The target is methylated-DNA--[protein]-cysteine S-methyltransferase, a DNA repair protein, from Alphaproteobacteria: MKKLNGTKFQISVWKEIKKIPRGQTKTYKDIAVALKKPKSSRAVANACGKNPLLIEIPCHRVIRSDGKLGGYSGKGGMKQKRKLLKEEGAL

The starting design is an 80-residue minibinder: MSLEEAKALRRRIDAMLDAADRMVDREFAEIRRRLKEAGLLGEKEAEELQKAHNAITEMLEEAYMKTRELFDKLEERLAQ

The predicted pose of the binder on its target:
Amino acid sequence: MKKLNGTKFQISVWKEIKKIPRGQTKTYKDIAVALKKPKSSRAVANACGKNPLLIEIPCHRVIRSDGKLGGYSGKGGMKQKRKLLKEEGAL
Amino acid sequence: MSLEEAKALRRRIDAMLDAADRMVDREFAEIRRRLKEAGLLGEKEAEELQKAHNAITEMLEEAYMKTRELFDKLEERLAQ
């Protein structure tokens, strides 16, 4: 298993994201609530952007609560995020 | 202070925290790059740098949450 370098909060965010199955999405707020830190959705979004393992940690499955996709740190940006979600049946 | 002024202040503080967060990441990446080029970045040094980087990032994470808590309450009061 690859060693995760990050704050305790970042690691907890990435672990929650790993739980999201292919074909589903969660919001940044859903993640914040799951961590029992409901005021942390902006910090969750920042942690998503620092995801060190884009294949193993599917940050593309996390979107905004208003339905907009938000950012994606992987190559191709939001275009690639939309493509991945469509391929997975989550859009 | 009006609701609009509170919202503007919130946006400025969030932008400042975002900029600080990016700057911290950039500066630590530069330090690592320069030490590696000089042959001075062993495993121990890399761990110490990561530890320092994490400590500062944790402060920023706390600041985001405290800012959110403060402005949620302030905006609620001003919106009455």

The target site comprises loop residues N5, G6, T7 and K37 through S40, and helical residues F9, Q10, S41, R42, A43, N46 and K50. Every verdict on binding here is computed from predicted structures, and nothing is measured. Substitutions are always in the binder, and each candidate is built on the running best and compared with it.

Q: The starting design has no reliable placement on the target. What does D21E + Y64W do?

A: The candidate is less likely to bind, by the model. Its placement is also uncertain, so contacts cannot explain why.

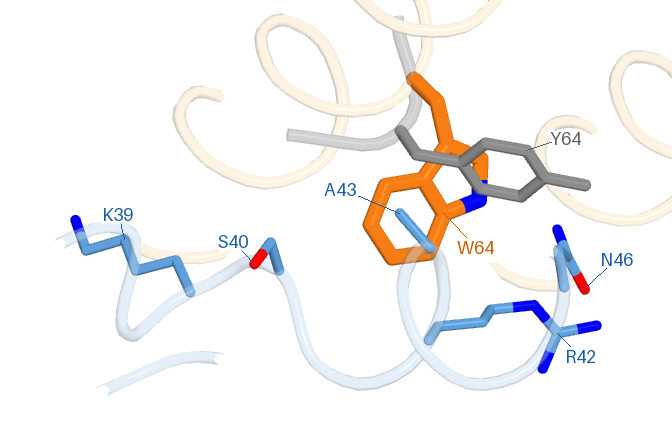
Y64W near target R42, A43 and N46, with the old side chain gray, the new one orange and target residues blue. These views use one predicted model apiece and draw its polar contacts as dashes; only those that persist from model to model count as bonds in the text.

Q: What about E61T, in helix 2, where the glutamate has no assignable contacts?

A: The model makes binding less likely. There is still no dependable pose to interpret.

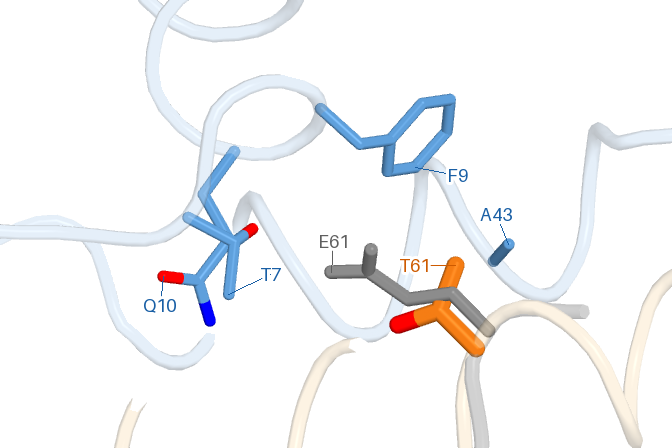
E61T with target T7, F9, Q10 and A43.

Q: N54 and M65, also in helix 2, have no known partners either. How does N54L + M65Q fare?

A: The predicted chance of binding falls. The docking stays uncertain, leaving the cause open.

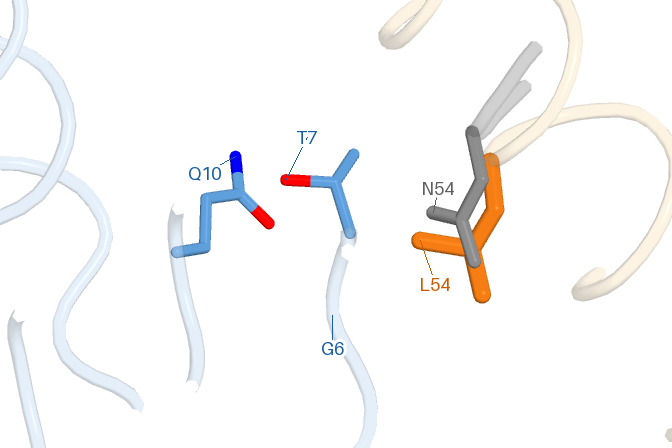
N54L beside target G6, T7 and Q10.

Q: Returning to the binder's E61, what does E61H do?

A: This candidate is modelled as less likely to bind. Its pose is too doubtful to supply a reason.

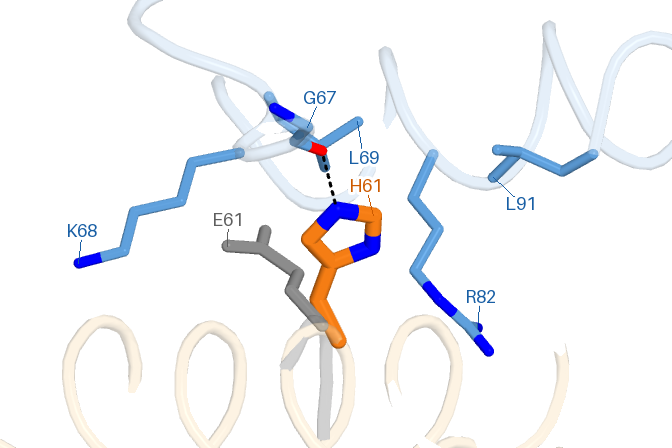
E61H near target K68, L69 and R82, with the old binder laid onto the new pose.

Q: R10D + D14E changes helix 1 residues without established contacts. What follows?

A: Binding becomes more likely, by the model, and this is the new running best. The binder now has a defined pose, in which E14 grazes target R42 and D10 has no consistent partner. The added negative charge may suit a site rich in lysine and arginine, though neither substitution is tested alone.

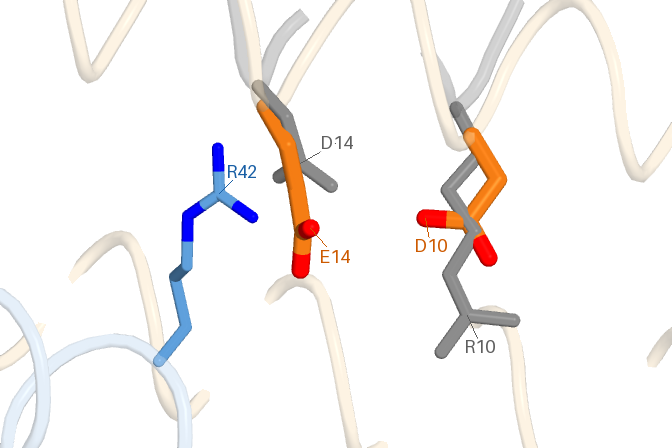
R10D + D14E with target R42.

Q: In helix 2, E58 rests against target T7, while Y64 lies against target R42 and hydrogen-bonds to N46. What does E58K + Y64S do?

A: It lowers the modelled likelihood of binding. K58 only brushes T7, and S64 hardly reaches R42 and lacks the bond to N46. Lost contact at either position could be responsible.

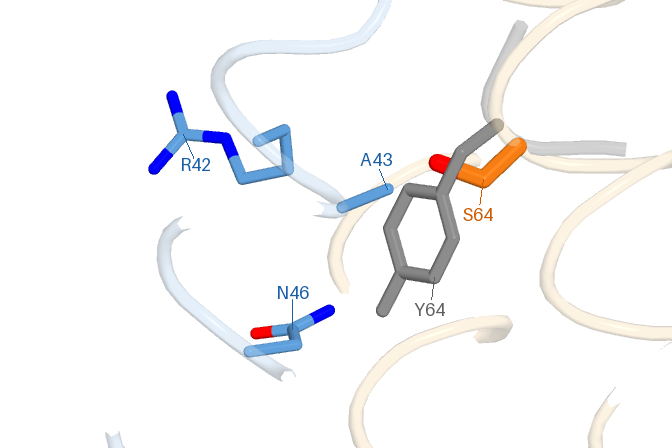
Y64S facing target R42, A43 and N46.

Q: D21, in helix 1, forms a salt bridge with target K50. What comes of D21S?

A: The model finds it more likely to bind, and S21 is carried forward. The serine hydrogen-bonds to target N46 and K50, and binder Y64 gains packing against target A43 and N46. A small polar side chain probably lets the surfaces fit more closely.

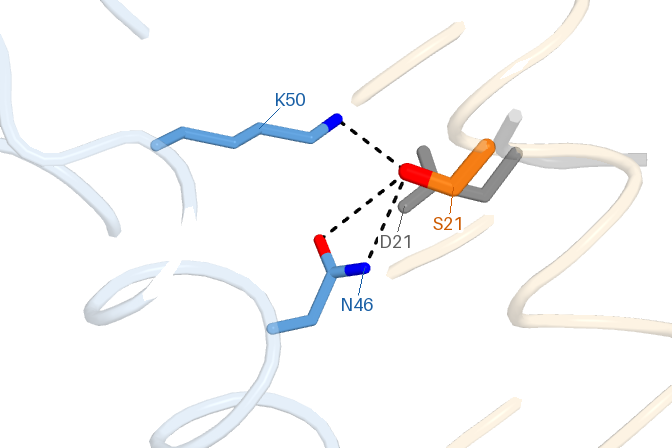
D21S with target N46 and K50.

Q: Binder E61 hydrogen-bonds to target T7 and lies against T7 and F9. Further along helix 2, D72 meets target K39 in a salt bridge. How does E61Y + D72T fare?

A: It is far less likely to bind, by the model, and can no longer be placed reliably. Tyrosine may crowd its surroundings, and threonine cannot form a salt bridge, but their effects are not separated.

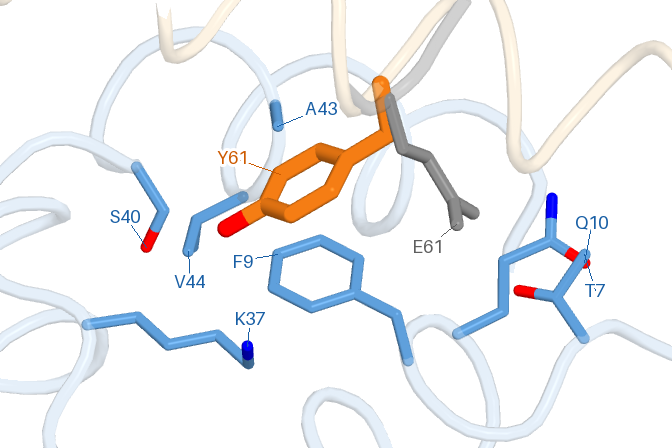
E61Y laid onto the earlier design's pose, near target T7, F9, Q10 and A43.

Q: In helix 2, H53 has no lasting target contact and R68 leans on target K39. What does H53K + R68E do?

A: Predicted binding becomes far more likely, and this candidate takes over as the running best. E68 nestles against target K39, S41 and R42, hydrogen-bonding to the S41 side chain and the backbone of S41 and R42. Those residues begin a helix, where exposed backbone NH groups suit a carboxylate. K53 finds no steady partner, so R68E is the likelier cause, although this pair does not isolate it.

Elsewhere, binder D10 and E14 replace D18 in forming salt bridges with target R42, and binder S21 adds a backbone hydrogen bond to target K50.

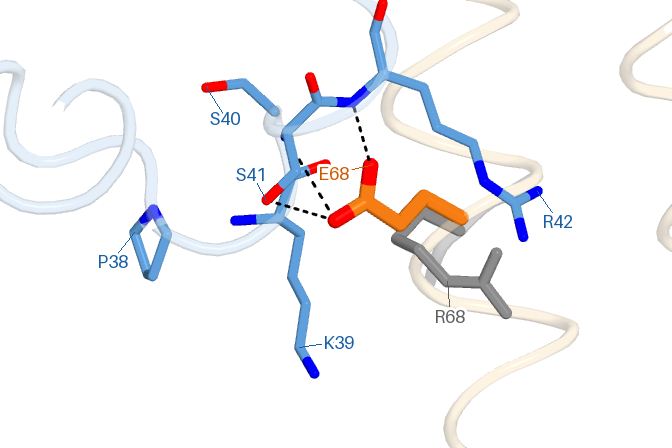
R68E beside target P38 through R42.

Q: With E68 bonded to target S41 and R42, what is the effect of E68M?

A: The modelled chance of binding drops steeply. Methionine keeps only contact with R42, and binder S21 and Y64 lose their hydrogen bonds to target N46. New interactions from binder D18, E69 and D72 do not compensate, suggesting that the glutamate anchors the wider interface.

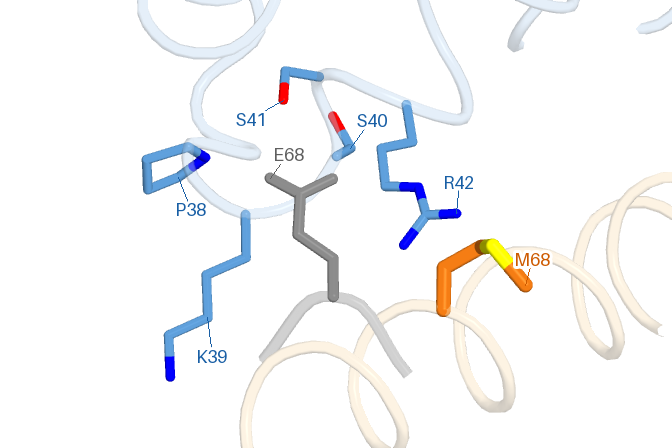
E68M with target K39, S41 and R42.

Q: Binder E61 still touches target F9 and hydrogen-bonds to T7. What about E61K?

A: Binding is far less likely, by the model. Lysine retains F9 but loses T7, and binder Q50, N54 and M65 lose packing against target N5, G6 and F9, respectively. Unable to accept a hydrogen bond, the lysine side chain may unsettle this whole patch.

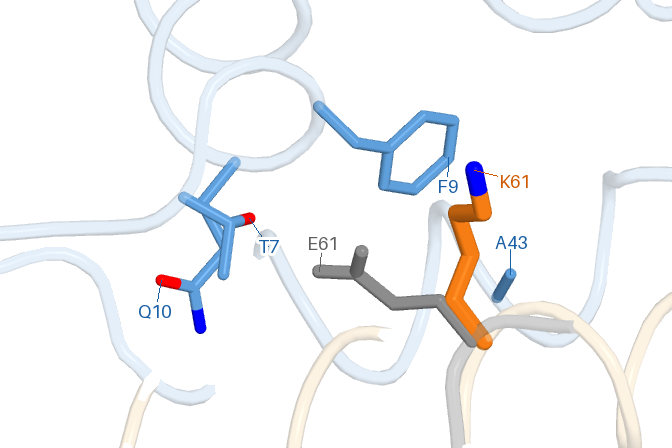
E61K near target T7, F9 and Q10.

Q: Q50, in helix 2, touches target N5. Binder Y64 covers target R42, A43 and N46, hydrogen-bonding to N46. How does Q50R + Y64T fare?

A: The model rates it less likely to bind. R50 keeps N5, and T64 keeps R42 and A43 but loses N46. Binder S21 and N54 also shed contacts. Threonine is plausibly too short, though R50 may contribute.

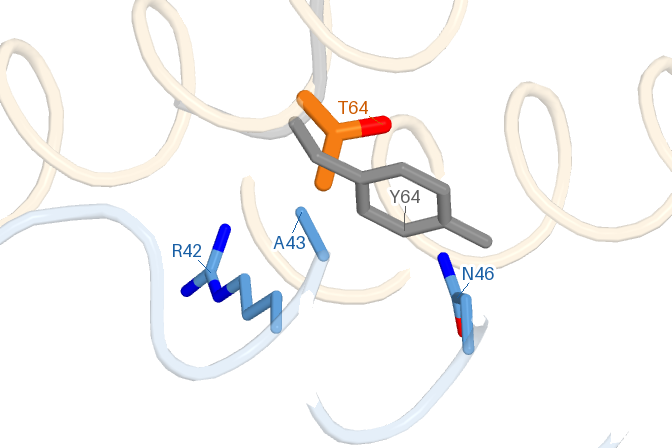
Y64T with target R42, A43 and N46.

Q: D25, in helix 1, forms a salt bridge with target K50, and Y64 bonds to target N46. What does D25K + Y64F do?

A: The computed likelihood of binding declines. K25 touches K50 without a salt bridge, F64 keeps the ring's packing without the hydrogen bond, and binder S21 loses its backbone bond to K50. Either the reversed charge or the missing hydroxyl could explain the decline.

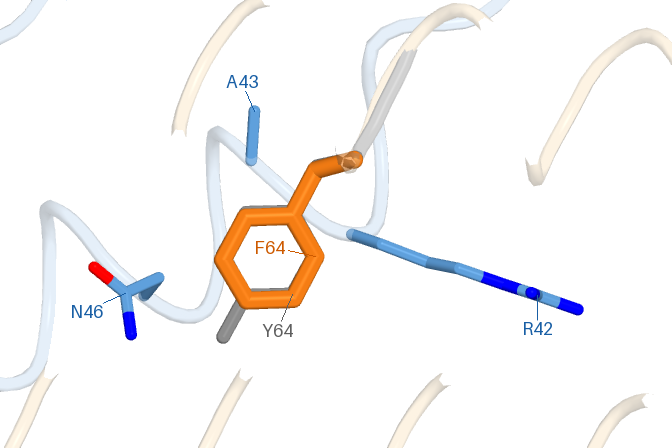
Y64F against target R42, A43 and N46.

Q: D25 pairs with target K50, and E68 bonds to target S41 and R42. What happens with D25E + E68D?

A: This candidate is less likely to bind, by the model. E25 keeps the salt bridge and D68 the backbone bonds, but D68 misses the S41 side chain. Binder S21 and M65 lose contacts too. Since the charges are unchanged, side-chain length seems to matter at one or both positions.

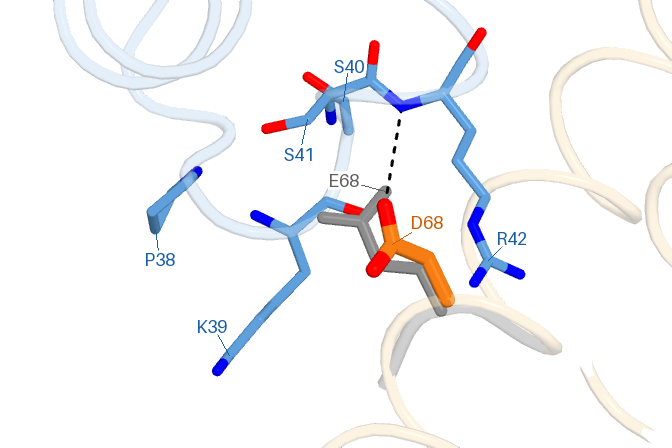
E68D beside target K39, S41 and R42.

Q: S21 hydrogen-bonds to target N46 and K50, as E68 does to target S41 and R42. What comes of S21K + E68H?

A: The model judges binding far less likely and yields no trustworthy pose. Lysine may be repelled by K50, and histidine lacks the carboxylate that suits the start of the target helix.

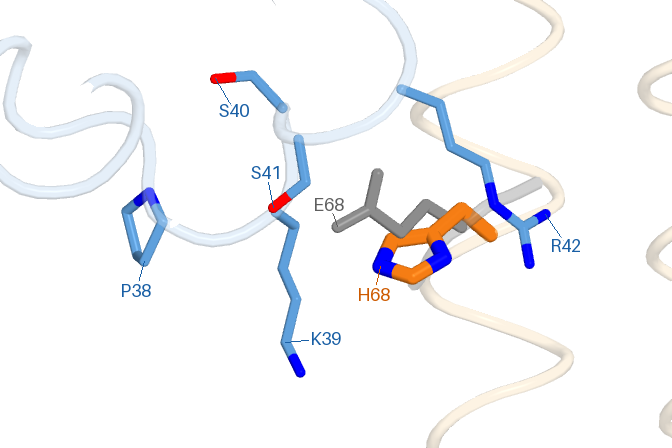
E68H laid onto the earlier design's pose, near target P38 through R42.

Q: Binder N54 sits against target G6 and T7, hydrogen-bonding to the G6 backbone, and binder E58 touches T7. How does N54H + E58D fare?

A: It is about as likely to bind, by the model, and the running best stands. H54 keeps the packing without the hydrogen bond, while D58 only skims T7. That bond and close contact from position 58 appear dispensable.

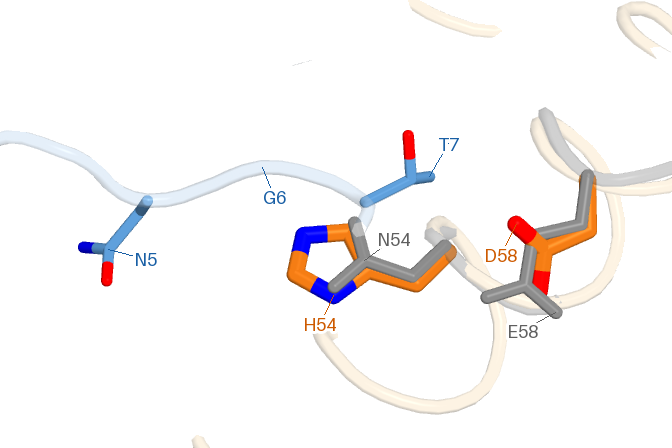
N54H + E58D with target N5, G6 and T7.

Q: N54 lies along target G6 and T7, and E61 engages target T7 and F9. What does N54S + E61Q do?

A: Binding is predicted to be less likely. Q61 preserves the glutamate's contacts, but S54 scarcely reaches T7, and binder S21 and Q50 lose contacts. Reduced bulk at 54 or lost charge at 61 may be the cause.

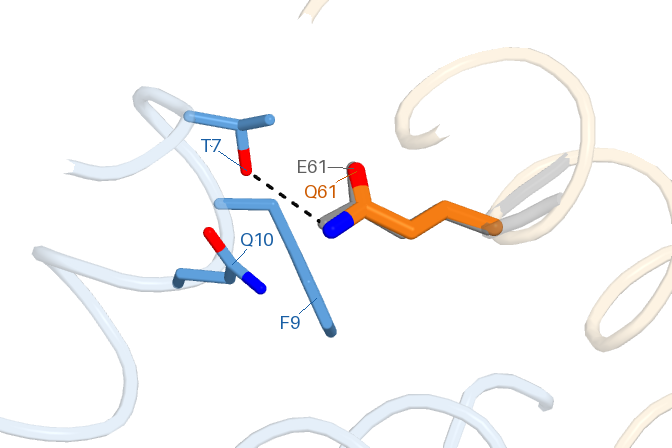
E61Q near target T7, F9 and Q10.

The overall best carries R10D + D14E + D21S + H53K + R68E, has a confidently predicted interface, and is far more likely to bind than the start, by the model: MSLEEAKALDRRIEAMLDAASRMVDREFAEIRRRLKEAGLLGEKEAEELQKAKNAITEMLEEAYMKTEELFDKLEERLAQ

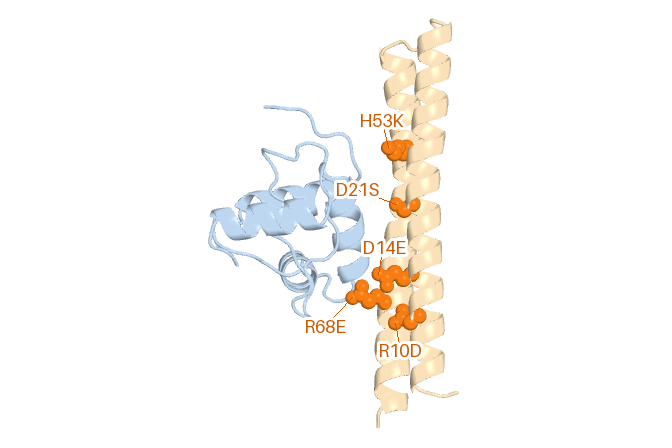
The whole final complex, with the target pale blue, the binder pale orange and side chains that differ from the start as orange spheres.

Against this target, the predictions favor an acidic binder face: D10 and E14 toward target R42, D25 toward target K50, and D72 toward target K39. Single substitutions give the clearest support to glutamate at 68 for the helix beginning at target S41, glutamate at 61 for target T7 and F9, and a small serine at 21 for target N46 and K50.

Paired substitutions suggest, less firmly, keeping tyrosine at 64 for its ring and hydroxyl, and enough bulk at 54 to cover target G6 and T7. Binder M65 supplies nonpolar contact with target F9 and A43. The predictions disfavor lysine at 61 and methionine at 68 most directly, and also argue against adding positive charge opposite target K50 or shortening the side chains at 64 and 68.